# Mutating a nanobody against an Elstera nucleotidyl transferase domain

The target, a polymerase nucleotidyl transferase domain-containing protein from Elstera: MSRADLILLLRHHAPELQQAGVRHLSLFGSVARNEATESSDIDLAAEFAPDIRLDLWQLSAVQRQLSAVVGQRVDLVPEPVTRPALQQAIERDRVFVF

The starting binder, a 122-residue nanobody: QVQLVESGGGLVQAGGSLRLSCAASGRISDDYIMGWFRQAPGKERDIVAAIDLRFDLVYYADSVKGRFTISRDNAKNTVYLQMNSLKPEDTAVYYCNAVPRTGHLFGDPESWGQGTQVTVSS

The site has a helical side, with the target's Leu56, Trp57, Leu59, Ser60, Gln63 and Arg64, and a strand running from Val74 to Pro78 that includes the acidic Asp75. The target's Arg73 and Arg83 sit in nearby loops. Both chains are numbered sequentially, without an antibody numbering scheme.

Every structure and outcome here is a computer prediction, and no binding has been measured. Each variant is made from the running best and compared with it, and its mutations carry forward only if it takes over that role.

1. If F55V, G103N and H104W are made, binding is likely to be much better. In CDR2, the smaller Val55 keeps the phenylalanine's contacts with the target's Val77 and Pro78. In CDR3, Asn103 only grazes the target, as glycine did. Trp104 gives up histidine's hydrogen bond to the target's Arg64 and lies against its Leu56, Trp57 and Ser60, a plausible home for a large ring. The binder's Asp56 also replaces Asp30 as salt-bridge partner to the target's Arg83. No mutation can be credited alone, and all three enter the running best.

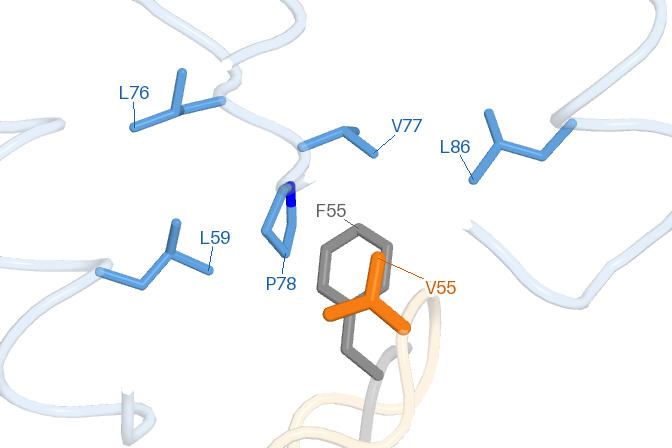
F55V beside the target's Val77, Pro78 and Leu86, with the old side chain gray, the new one orange and target residues blue. In every panel, a dashed line is a polar contact in that particular model; only those that persist from model to model count as bonds in the text.

2. Computationally, the binder carrying R54I, L57D and F106N compares very unfavorably with the running best, and it has no reliable bound structure. The binder's Arg54 had paired with the target's Asp75, and Phe106 had rested on its Arg64. The binder's Leu57 had nestled among the target's Leu54, Asp55, Leu56 and Leu59. An aspartate there would face grease and a like charge, though the damage may be shared.

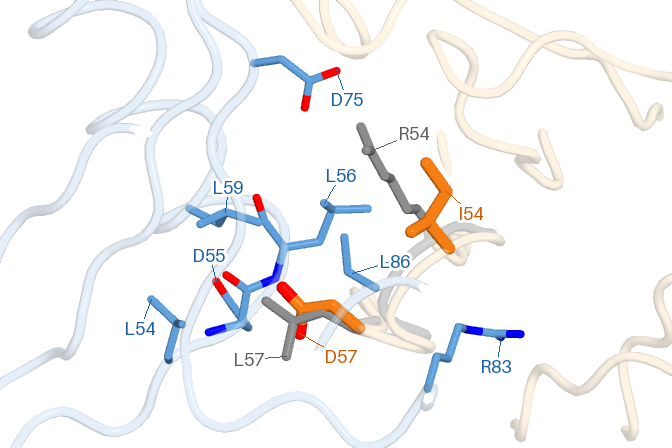
L57D and R54I overlaid on the running best's pose, near the target's Leu54, Leu56, Leu59 and Asp75.

3. Consider A50P, D56G and Y59F, all in CDR2. Predicted affinity is lowered. The binder's Pro50 makes fuller contact with the target's Leu56 than alanine did, and Phe59 still meets its Trp57. Gly56 loses the salt bridge to the target's Arg83, which the binder's Asp30 picks up. These contacts do not clearly explain the drop, though proline and glycine may disturb the local backbone.

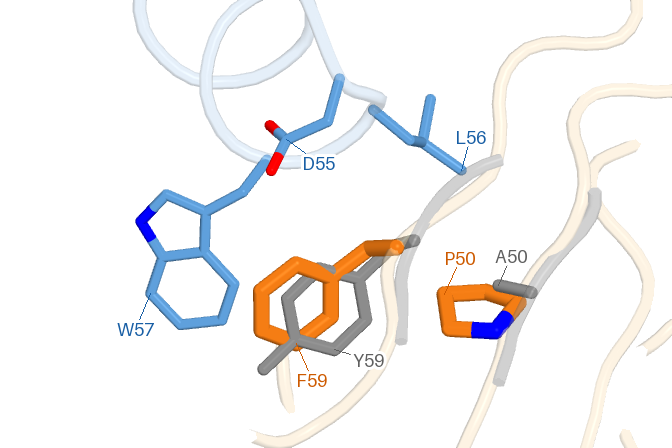
Y59F and A50P next to the target's Asp55, Leu56 and Trp57.

4. For L53Y, R54V and D56Y, the binding outlook is likely very negative. The binder's Tyr53 keeps a backbone hydrogen bond to the target's Arg83, while Tyr56 trades a salt bridge with that arginine for contact with it and Thr82. Val54 loses the salt bridge to the target's Asp75 and only brushes its Arg83 and Leu86. Losing two charge pairs may outweigh the new contacts, even with the binder's Asp30 pairing with the target's Arg83.

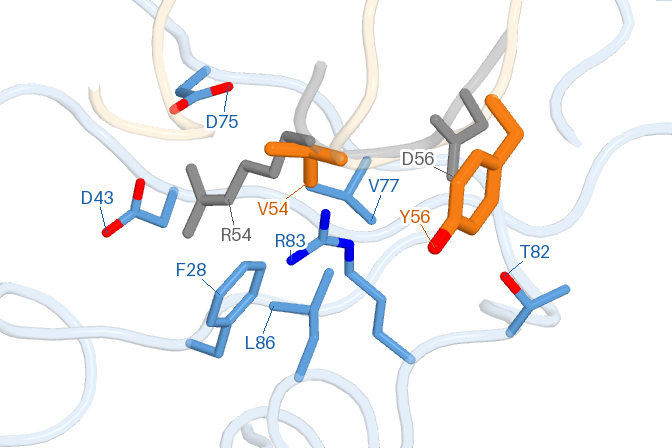
R54V and D56Y near the target's Asp75, Thr82, Arg83 and Leu86.

5. With V58T, the predicted verdict is neutral. This CDR2 position hydrogen-bonds to the target's Leu56 backbone to backbone, which threonine does just as valine did. A similarly shaped side chain presumably leaves that geometry alone. Valine stays.

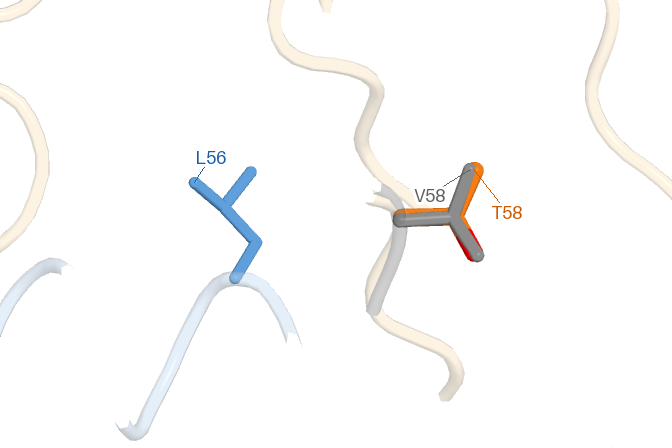
V58T beside the target's Leu56.

6. If R54K is made, binding is likely to be comparable. The binder's Lys54 preserves the salt bridge to the target's Asp75 and the contact with its Leu86, suggesting that either long, positive side chain serves. Two links to the target's Arg83 disappear at no evident cost: the backbone hydrogen bond from position 54 and the salt bridge from the binder's Asp56. Arginine stays.

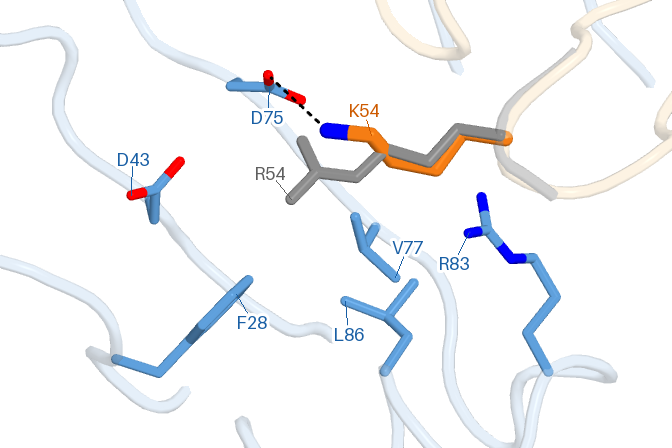
R54K with the target's Asp75, Arg83 and Leu86.

7. In the model, the binder carrying Y59R binds far less favorably than the running best. Arginine touches the target's Trp57 just as tyrosine did, and the binder's Trp104 even adds a hydrogen bond to the target's Ser60, so the contacts alone do not explain the loss. A flexible, charged side chain may be a poor substitute for tyrosine's ring against tryptophan.

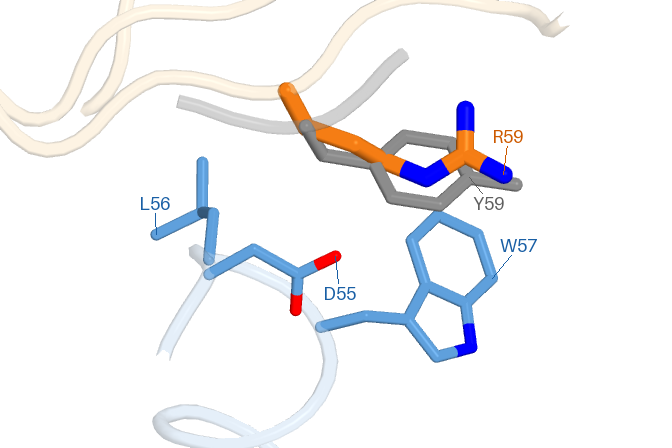
Y59R near the target's Leu56 and Trp57.

8. Take R101S, in CDR3. Predicted affinity falls sharply. The binder's Arg101 had made a salt bridge to the target's Asp75 and a hydrogen bond to the backbone of its Leu76. Serine keeps the backbone hydrogen bond to the target's Gln63 but offers Asp75 only a hydrogen bond, and the binder's Arg54 takes over at Leu76. Neighboring packing thins too. Arginine's charge and reach both seem to matter.

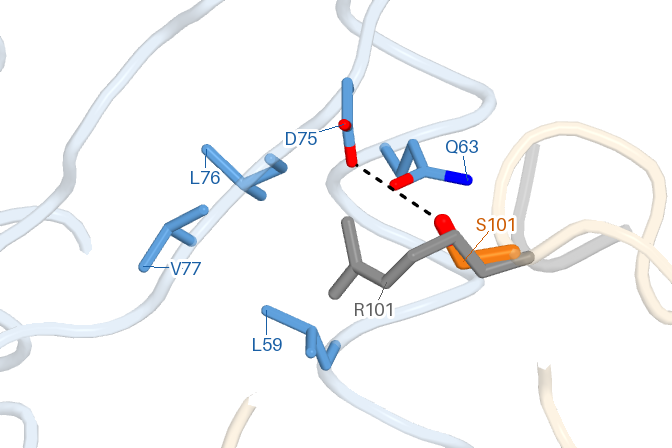
R101S among the target's Gln63, Asp75 and Leu76.

9. I33Y, L57F and Y59N together have a strongly negative binding outlook, and the model cannot place the binder with confidence. The binder's Ile33 and Leu57 had both pressed against the target's Leu56, and two aromatic rings may overcrowd that spot. Asn59 also removes the ring that met the target's Trp57. Any of the three could be responsible.

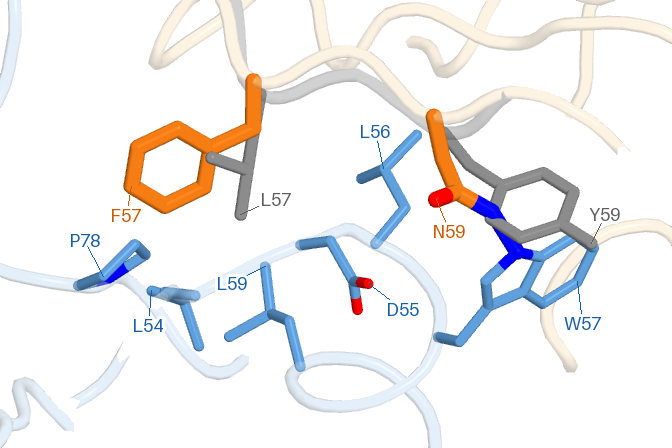
L57F and Y59N near the target's Leu54, Leu56, Trp57 and Leu59.

10. For Y59V, T102G and F106L, the predicted verdict is a large loss. The binder's Val59 touches the target's Leu56 as well as Trp57. Gly102 gives up threonine's packing against the target's Arg73 and Asp75, and Leu106 hardly reaches the Arg64 that phenylalanine lay on. All three side chains shrink, so the fit probably loosens in several places.

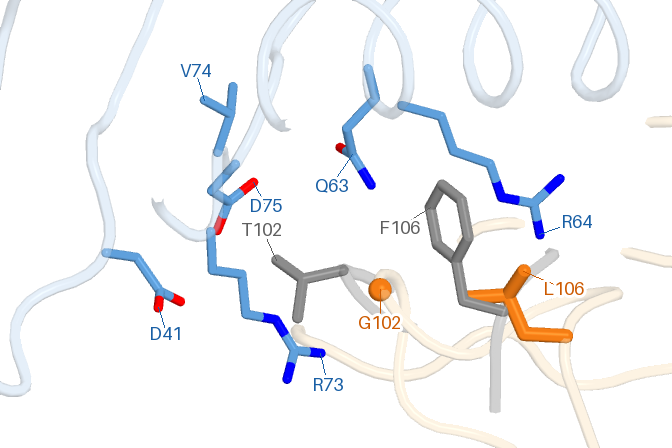
T102G and F106L near the target's Arg64, Arg73 and Asp75.

11. If R54Y is made, binding is likely to be poorer. The binder's Tyr54 settles against the target's Val77, Arg83 and Leu86 but cannot form a salt bridge with its Asp75, and the bonds around Arg83 rearrange. Since lysine is tolerated here, the missing positive charge is the likeliest cause.

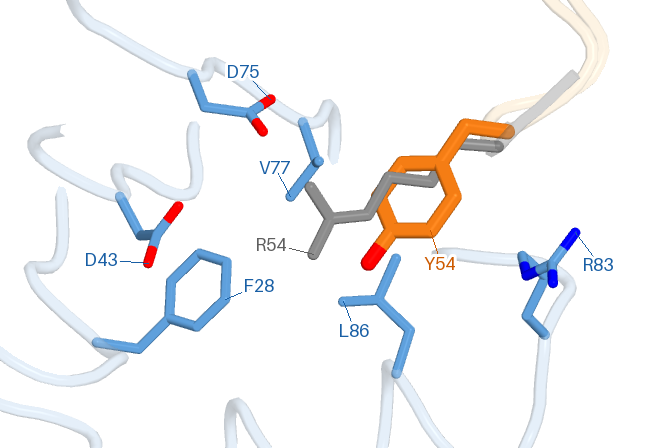
R54Y with the target's Asp75, Val77, Arg83 and Leu86.

12. Computationally, the binder carrying L105P compares favorably with the running best. Leucine at this CDR3 position touched the target's Trp57 and Ser60, while proline keeps only Trp57, so added contact does not explain the gain. Proline restricts the backbone and may hold the loop, including the neighboring Trp104, in a shape suited to the helix. L105P joins the running best.

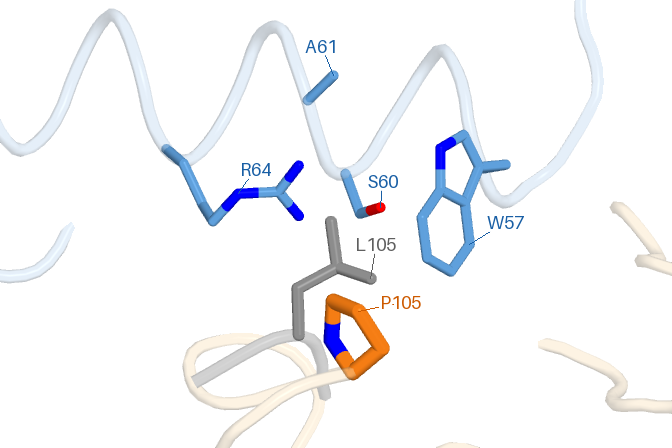
L105P beside the target's Trp57, Ser60 and Arg64.

13. Consider T102V. Predicted affinity is neither raised nor lowered. The binder's Val102 still rests on the target's Asp75, though no longer on its Arg73. The two side chains have nearly the same shape, so threonine's hydroxyl appears dispensable. Threonine stays.

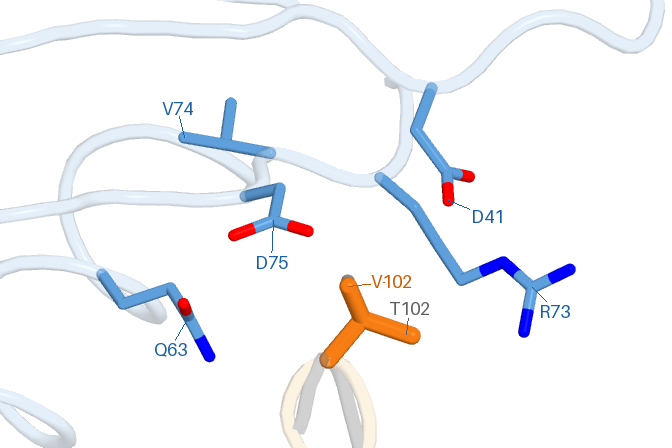
T102V near the target's Arg73 and Asp75.

14. For D31R, in CDR1, the binding outlook is likely neutral. The binder's Asp31 sat close to the like-charged Asp75 of the target, whereas arginine forms salt bridges with both its Asp43 and Asp75. This looks like an improvement, and the contacts do not explain why none appears. Perhaps the cost of shedding water offsets the new pairs. Aspartate stays.

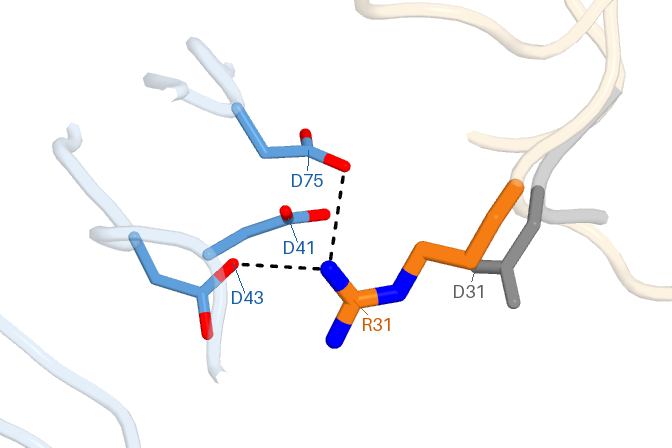
D31R facing the target's Asp41, Asp43 and Asp75.

15. V58T returns, now alongside the binder's Pro105, and the predicted verdict is neutral again. The backbone hydrogen bond to the target's Leu56 persists with either residue, as expected for a bond that uses no side-chain atoms. Valine stays.

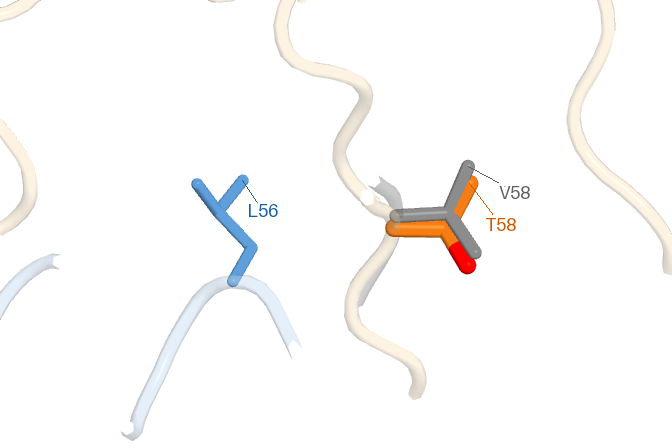
V58T next to the target's Leu56.

16. If I33L, V55A and V58S are made, binding is likely to be much poorer. The binder's Leu33 still meets the target's Leu56, and Ser58 keeps its backbone bond, but Ala55 holds only the target's Pro78 and loses Val77. The binder's Arg54 again replaces Arg101 at the backbone of the target's Leu76, while Asp52 and Thr102 lose their packing. Small changes may add up to a shifted fit, with no single culprit identifiable.

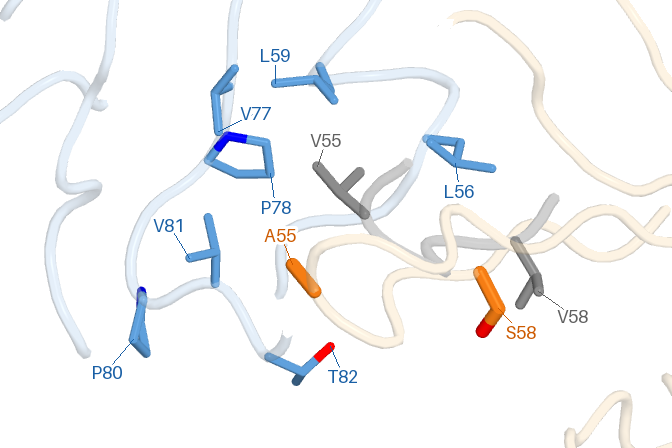
V55A and V58S near the target's Leu56, Val77 and Pro78.

17. In the model, the binder carrying M34L binds comparably to the running best. Neither side chain at this CDR1 position makes lasting contact with the target, so the conservative swap probably leaves the interface undisturbed. Methionine stays.

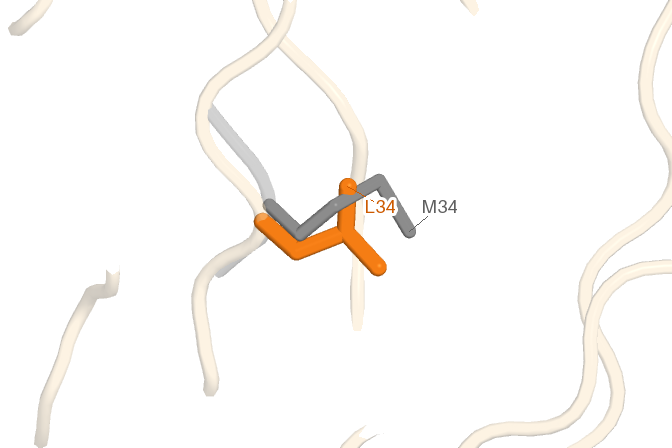
M34L, with no target residue close enough to draw.

18. Take D30N, L57P and R101I. Predicted affinity drops steeply, and no dependable binding pose emerges. The binder loses the charges that paired Asp30 with the target's Arg83 and Arg101 with its Asp75. Proline also replaces the binder's Leu57, which had fitted among the target's leucines. Losing Arg101 is costly in variant 8, but its share here cannot be separated.

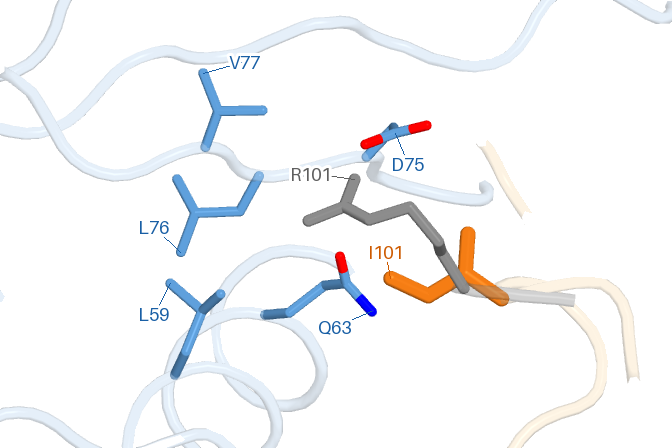
R101I overlaid on the running best's pose, near the target's Gln63, Asp75 and Leu76.

The best design overall is variant 12, which carries F55V, G103N, H104W and L105P. It is predicted to bind far better than the starting nanobody, with a confidently modelled interface.

Its sequence: QVQLVESGGGLVQAGGSLRLSCAASGRISDDYIMGWFRQAPGKERDIVAAIDLRVDLVYYADSVKGRFTISRDNAKNTVYLQMNSLKPEDTAVYYCNAVPRTNWPFGDPESWGQGTQVTVSS

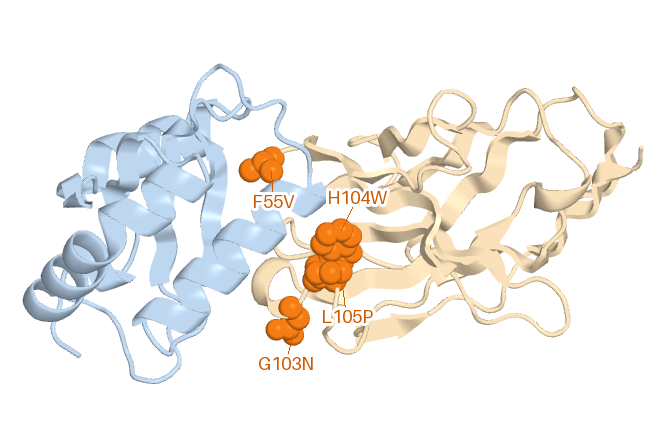
The whole final complex, with the target pale blue, the binder pale orange and side chains that differ from the start as orange spheres.

So what does this target want? Around its Asp75, the predictions favor two long, positive side chains from the binder: arginine at 101, and arginine or lysine at 54. Another positive charge at binder position 31 adds nothing evident.

Around the target's Leu56 and Trp57, they favor close, largely nonpolar packing from the binder's Ile33, Leu57, Tyr59, Trp104 and Pro105. The binder's Val55 covers the target's Val77 and Pro78, and Phe106 lies on its Arg64. Of these, only positions 59 and 105 are tested alone, so the case for the rest is less certain. The binder tolerates valine or threonine at 58 and 102, and leucine at 34.

The predictions argue against removing the positive charge at binder position 54 or 101, and against arginine at 59. Replacing the binder's Leu57 also looks risky: every variant that does so loses a reliable pose, though always alongside other mutations.